The binder covers a surface of the Enterococcus ASCH domain-containing protein where helices, strands and loops meet, presenting a mix of charged, aromatic and aliphatic side chains.

The target sequence: MNRKKVKFGETSKEQDELAGLVEQGVKVATSSLKFFQDEGLSVPTSIGDKWAIENSLGELICLVEVTAVCYQTFSKIDETFAIAEGDGSFDRWYSIHSVYYSHLLNKYKQELTDQTILECVYFKKSEEQ

The starting design, a 72-residue minibinder: MTLAERLYYELRRLARDGDAEGAKRVADYVIENADRFYEEEVLAMIDALEDHGQYEVGRLLFEAVIRHDYRI

All structures here are computed, and each verdict rests on a prediction of interface quality, not on a measured affinity. Every trial alters the best design so far, called the template, and is judged against it. Substitutions are always in the binder.

## Trial 1: position 50

What does Glu50→Asp, in the third helix, do? It makes little predicted difference, and the template stays. Either acid forms a salt bridge with target Lys107, so the shorter side chain still reaches its partner.

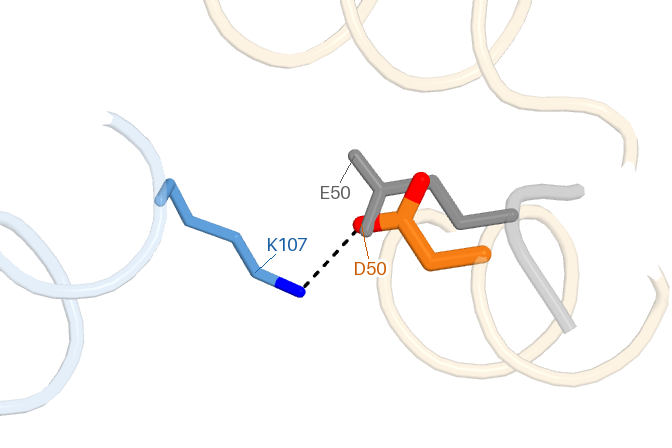
Glu50→Asp beside target Lys107, with the old side chain gray, the new one orange and the target residue blue. Throughout, dashed lines are the polar contacts of just the one model drawn; the text counts only contacts that most of the models share.

## Trial 2: position 72

How does Ile72→Val fare at the tip of the C-terminal loop? It is strongly disfavored by the calculation. Isoleucine rests against target Gly9, Glu10, His97 and Tyr100, whereas the valine variant cannot be placed reliably. This template may depend on the extra carbon for packing.

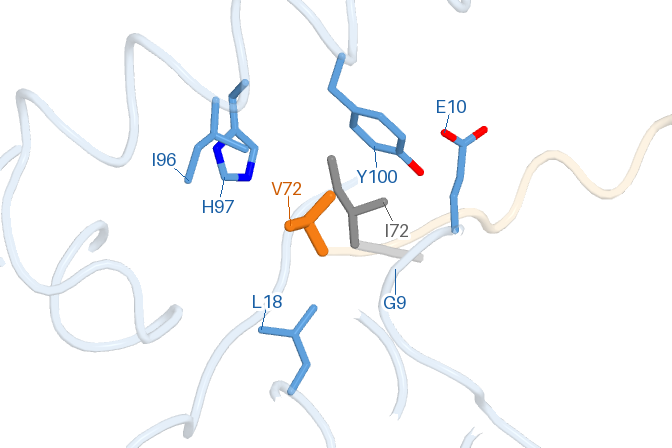
Ile72→Val among target Gly9, Glu10, His97 and Tyr100.

## Trial 3: position 63

What follows from Glu63→Asp in the fourth helix? The result is a large predicted loss. Glutamate lies against target Leu41, and with aspartate the binding mode becomes uncertain. That modest contact hardly explains so large an effect.

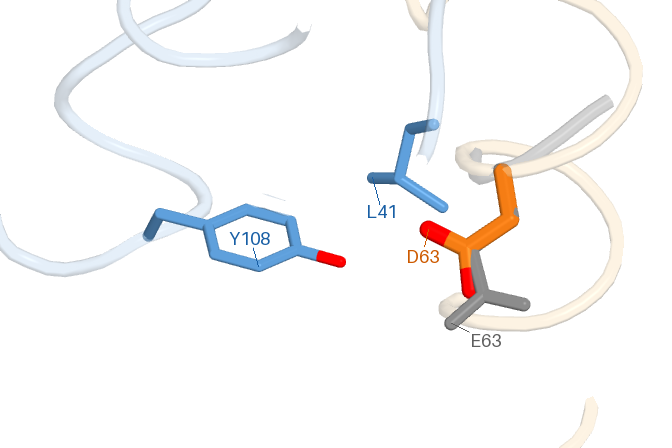
Glu63→Asp, laid onto the earlier design's pose, near target Leu41 and Tyr108.

## Trial 4: positions 62 and 63

What about Phe62→Ile/Glu63→Asp, neighbors in the fourth helix? The pair outperforms the template in silico and is carried forward. Ile62 keeps phenylalanine's contacts with target Lys107 and Tyr108 but gives up Phe36 and Leu104. Asp63 still meets target Leu41 and adds hydrogen bonds to Tyr108. Binder Arg59 now reaches target Tyr108, and binder Ile66 reaches target Leu104.

Since Asp63 is disfavored beside Phe62, the smaller isoleucine may let the helix settle where aspartate can bond. Ile62 is not tested alone.

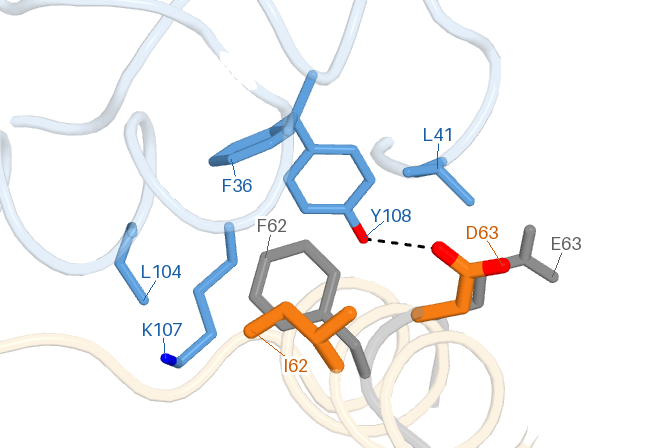
Phe62→Ile/Glu63→Asp with target Phe36, Leu41, Leu104, Lys107 and Tyr108.

## Trial 5: position 71

How does the terminal loop respond to Arg71→Tyr? The substitution is predicted to be harmless, but is not kept. Arginine's salt bridge to target Glu119 goes, as does its proximity to the like-charged Lys4. Tyrosine hydrogen-bonds to that lysine and adds packing on target Val6 and Trp51, while contacts with Phe8, Thr30 and the Gly9 backbone persist. Gains and losses seem to cancel.

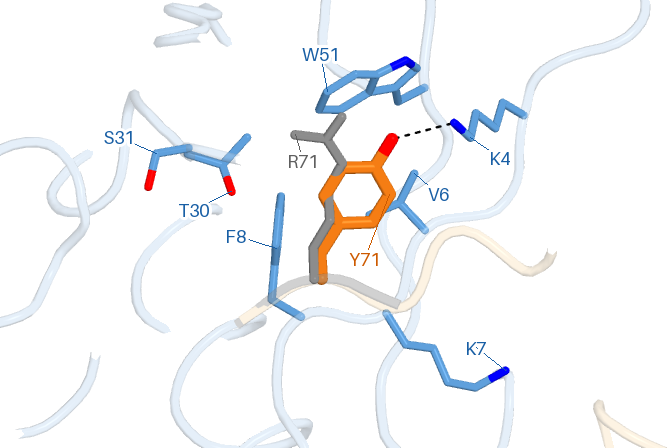
Arg71→Tyr with target Lys4, Val6, Phe8, Thr30 and Trp51.

## Trial 6: position 63

What is the effect of Asp63→Val? It is predicted to impair binding severely. Valine only grazes target Leu41 and Tyr108, the hydrogen bonds to that tyrosine vanish, and binder Ile66 loses touch with it too. A polar group appears to matter here.

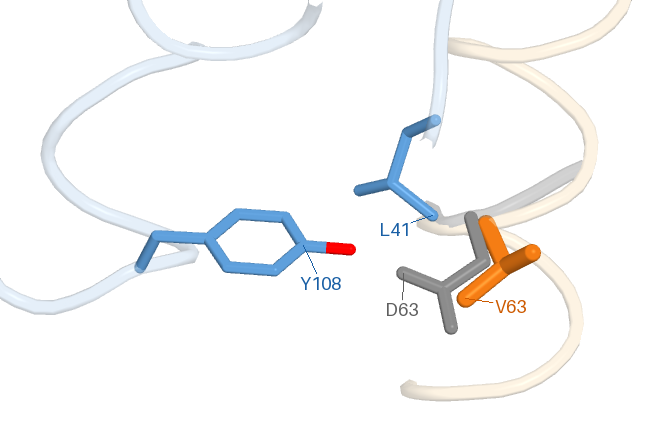
Asp63→Val beside target Leu41 and Tyr108.

## Trial 7: position 50

What happens when Glu50→Arg reverses a charge? The variant underperforms badly in silico. A positive side chain now sits near target Lys107 in place of a salt bridge, making repulsion a likely cause. Binder Leu43 gains contact with that lysine, but binder Asp47 loses its hydrogen bond to target His103, and binder Glu40 its packing on target Glu10.

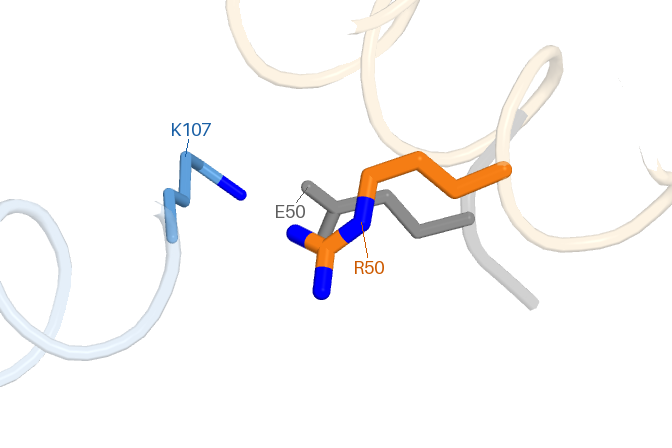
Glu50→Arg beside target Lys107.

## Trial 8: position 38

Where does Tyr38→Gln, in the loop before the third helix, rank? It comes out about level in the calculation and is not adopted. The ring lies across target Thr11, Ser12 and Gln15, whereas the amide hydrogen-bonds to the latter two. This polar patch seems to accept either arrangement.

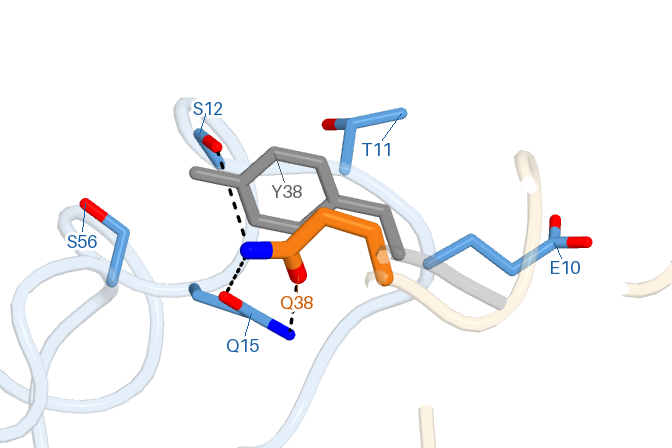
Tyr38→Gln with target Thr11, Ser12 and Gln15.

## Trial 9: positions 43 and 67

What comes of Leu43→Thr/Arg67→Leu, in the third and fourth helices? Together they bring a large predicted loss. In the template, Leu43 leans on target His103 and Arg67 on target Leu41. The variant has no dependable placement, and neither substitution can be singled out as the cause.

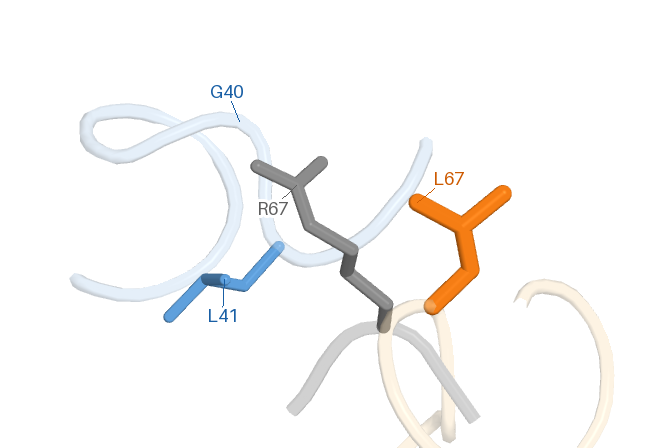
Arg67→Leu near target Gly40 and Leu41.

## Trial 10: position 72

How does Ile72→Val fare on the present template? It is predicted to be roughly neutral, and isoleucine stays. Valine loses target Gly9 but keeps Glu10, His97 and Tyr100, while binder Glu39 gains a backbone hydrogen bond to target Glu10. The contrast with trial 2 suggests that the altered fourth helix makes the binder less reliant on its tip.

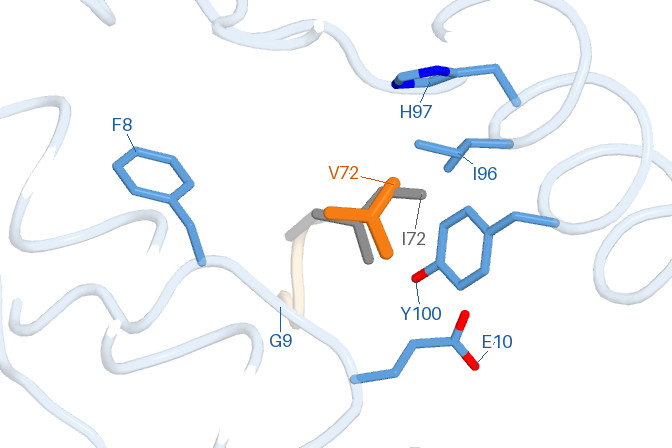
Ile72→Val with target Gly9, Glu10, His97 and Tyr100.

## Trial 11: positions 38 and 50

What does Tyr38→Phe/Glu50→Arg do? The calculation strongly disfavors it. Phe38 retains target Ser12 and Gln15, trading Thr11 for Ser56. Arg50 scarcely meets target Lys107, so that salt bridge is gone, and binder Asp47 again loses its bond to target His103. Trial 7 suggests that the arginine is enough to account for the result.

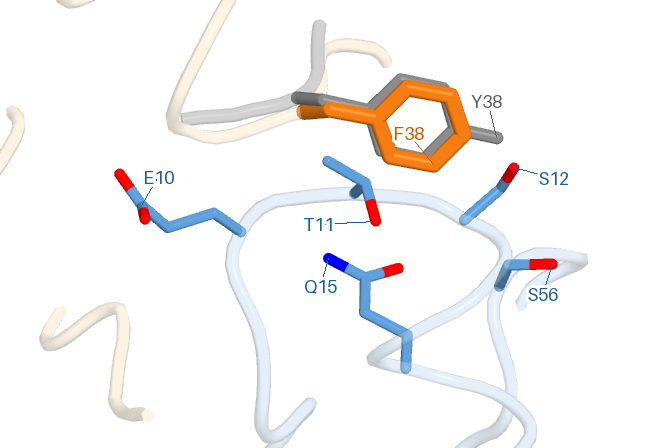
Tyr38→Phe with target Thr11, Ser12, Gln15 and Ser56.

## Trial 12: positions 47 and 66

How does Asp47→Gln/Ile66→Lys, spanning the third and fourth helices, compare? It underperforms by a wide margin in silico, leaving no trustworthy model of the complex. Asp47 bonds to target His103 and Lys107, while Ile66 nestles among target Phe36, Leu41, Leu104 and Tyr108. Removing the acid or putting a charge in that hydrophobic patch could each be responsible.

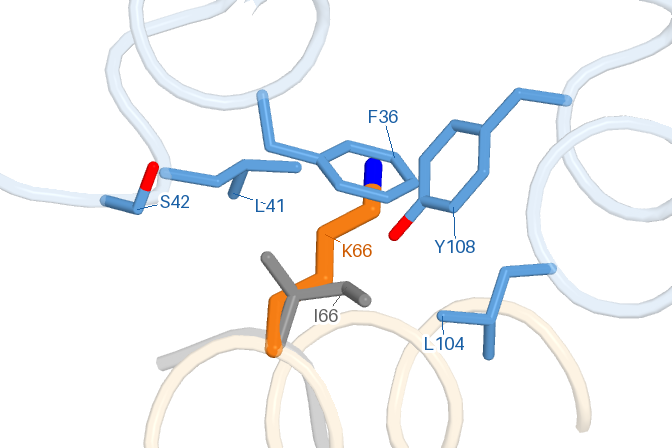
Ile66→Lys, laid onto the earlier design's pose, among target Phe36, Leu41, Leu104 and Tyr108.

## Trial 13: position 40

What results from Glu40→Tyr, early in the third helix? Predicted binding is about unchanged, and the template stands. Tyrosine keeps target Thr11 but loses glutamate's packing and backbone hydrogen bond with target Glu10. Binder Glu39 also stops packing there, and binder Asp47 loses its bond to target His103. The contacts do not explain why this costs so little.

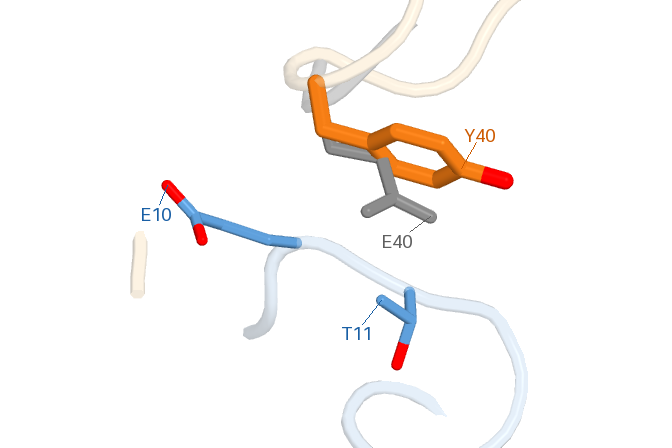
Glu40→Tyr beside target Glu10 and Thr11.

## Trial 14: position 63

What happens when Asp63→Asn swaps an acid for an amide? It is predicted to be harmless, though aspartate is retained. Asparagine preserves the packing on target Leu41 and the hydrogen bonds to Tyr108, and binder Arg59 adds a bond to the backbone of target Lys107. Read with trial 6, this suggests that hydrogen bonding matters more here than charge.

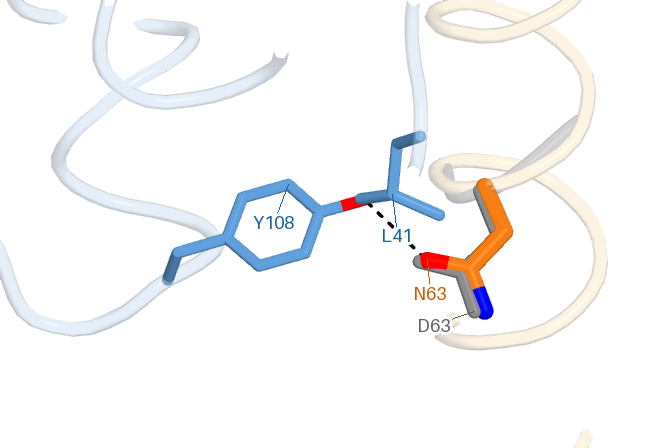
Asp63→Asn beside target Leu41 and Tyr108.

## Trial 15: positions 71 and 72

How does the terminal loop take Arg71→Val/Ile72→Thr? The pair is predicted to be harmful. Val71 only brushes the target, without arginine's salt bridge to target Glu119 or backbone bond to Gly9. Thr72 leaves target His97 and Tyr100 for Trp51 and a backbone hydrogen bond with Thr30. These new contacts, plus one between binder Leu43 and target Leu104, apparently fail to compensate.

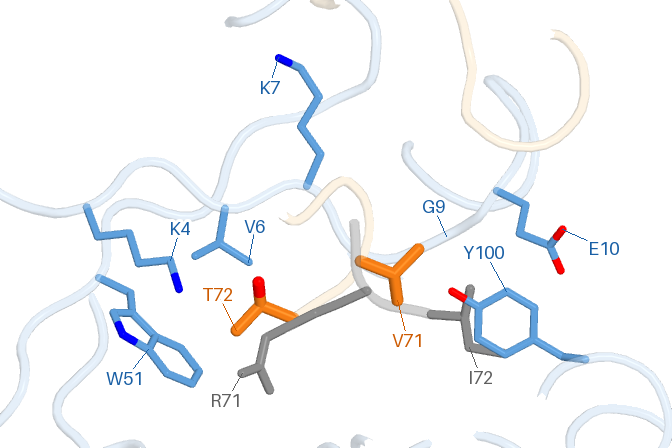
Arg71→Val/Ile72→Thr, with the old binder laid onto the new pose, near target Lys7, Gly9, Glu10, Trp51 and Tyr100.

## Trial 16: position 72

What is the effect of Ile72→Leu? It is predicted to improve binding and joins the template. Leucine gives up target Glu10, keeps Gly9, His97 and Tyr100, and adds backbone hydrogen bonds to Lys27 and Thr30. Binder Arg71 gains a hydrogen bond to target Thr45 and packing on Trp51. Moving the side chain's branch outward may let the whole terminus seat better.

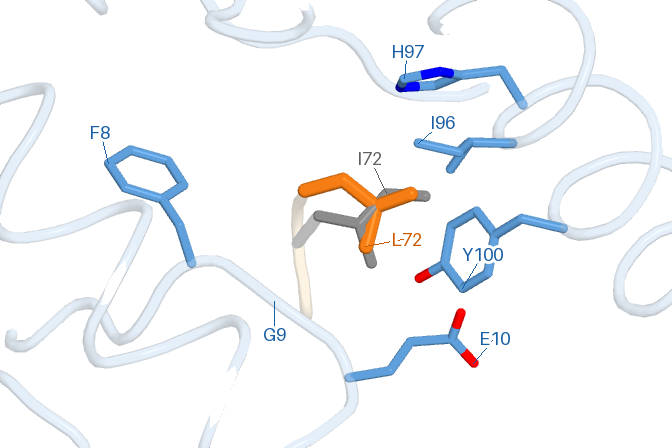
Ile72→Leu among target Gly9, Glu10, His97 and Tyr100.

## Trial 17: position 66

Where does Ile66→Met rank? It falls far below the template in silico. Isoleucine fits against target Phe36, Leu41, Leu104 and Tyr108, but with methionine the binder's position is unresolved. Both are hydrophobic, so the patch probably selects for a compact, branched shape as well.

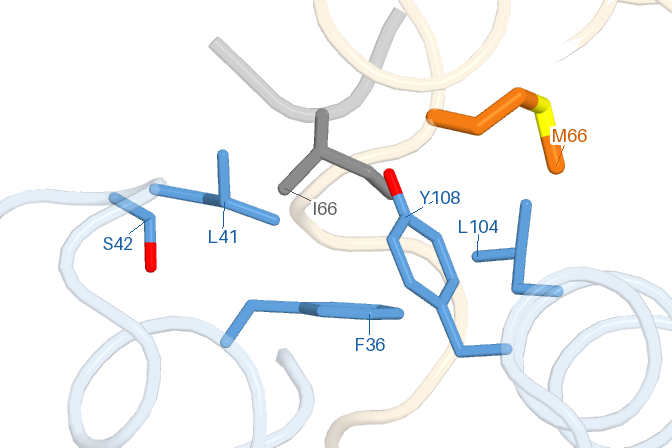
Ile66→Met, laid onto the earlier design's pose, among target Phe36, Leu41, Leu104 and Tyr108.

## Trial 18: position 47

What follows from Asp47→Leu? It is predicted to be very harmful. Aspartate's hydrogen bond to target His103 and salt bridge to Lys107 disappear, and leucine finds no lasting partner. Binder Ile46 also comes away from that lysine. Despite a similar shape, leucine lacks the polar group this spot seems to need.

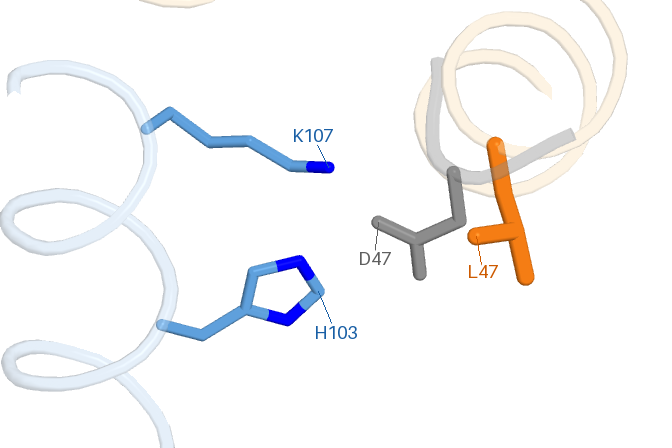
Asp47→Leu beside target His103 and Lys107.

## Trial 19: position 50

How does Glu50→Asp fare on the present template? It yields a predicted gain and is kept. The salt bridge to target Lys107 persists, while glutamate's packing against it is lost. These contacts do not explain the gain, although the neutral result in trial 1 suggests that it depends on the intervening substitutions.

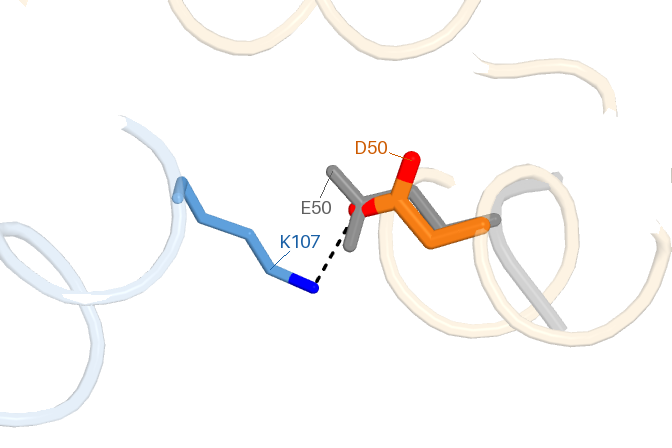
Glu50→Asp beside target Lys107.

## The resulting design

The best design carries Glu50→Asp/Phe62→Ile/Glu63→Asp/Ile72→Leu. It far outperforms the start in silico, and its interface is predicted with confidence.

Its sequence: MTLAERLYYELRRLARDGDAEGAKRVADYVIENADRFYEEEVLAMIDALDDHGQYEVGRLLIDAVIRHDYRL

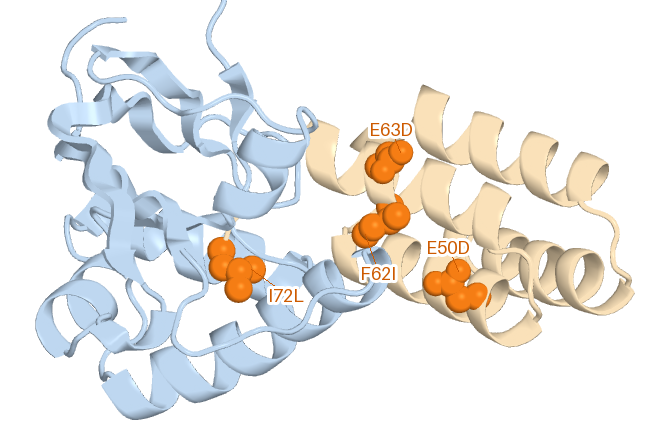
The whole final complex, with the target pale blue, the binder pale orange and side chains that differ from the start as orange spheres.

## What this target wants

On the binder's third helix, the predictions favor aspartates at 47 and 50 facing target Lys107, with Asp47 also bonding to target His103. On the fourth, they favor Ile62 together with a short hydrogen-bonding residue at 63, aspartate or asparagine, against target Tyr108. Binder Ile66 suits the hydrophobic patch of target Phe36, Leu41, Leu104 and Tyr108.

At the terminus, the calculation prefers leucine at 72, against target His97 and Tyr100, and accepts a large residue at 71, arginine or tyrosine. Binder positions 38 and 40 look more permissive.

The predictions argue against arginine at 50, leucine at 47, valine at 63, methionine at 66 and Asp63 beside Phe62. They also disfavor Leu43→Thr/Arg67→Leu, Asp47→Gln/Ile66→Lys and Arg71→Val/Ile72→Thr, each tested only as a pair. At 50, 63 and 72, the predicted effect of removing a single carbon depends on the rest of the binder.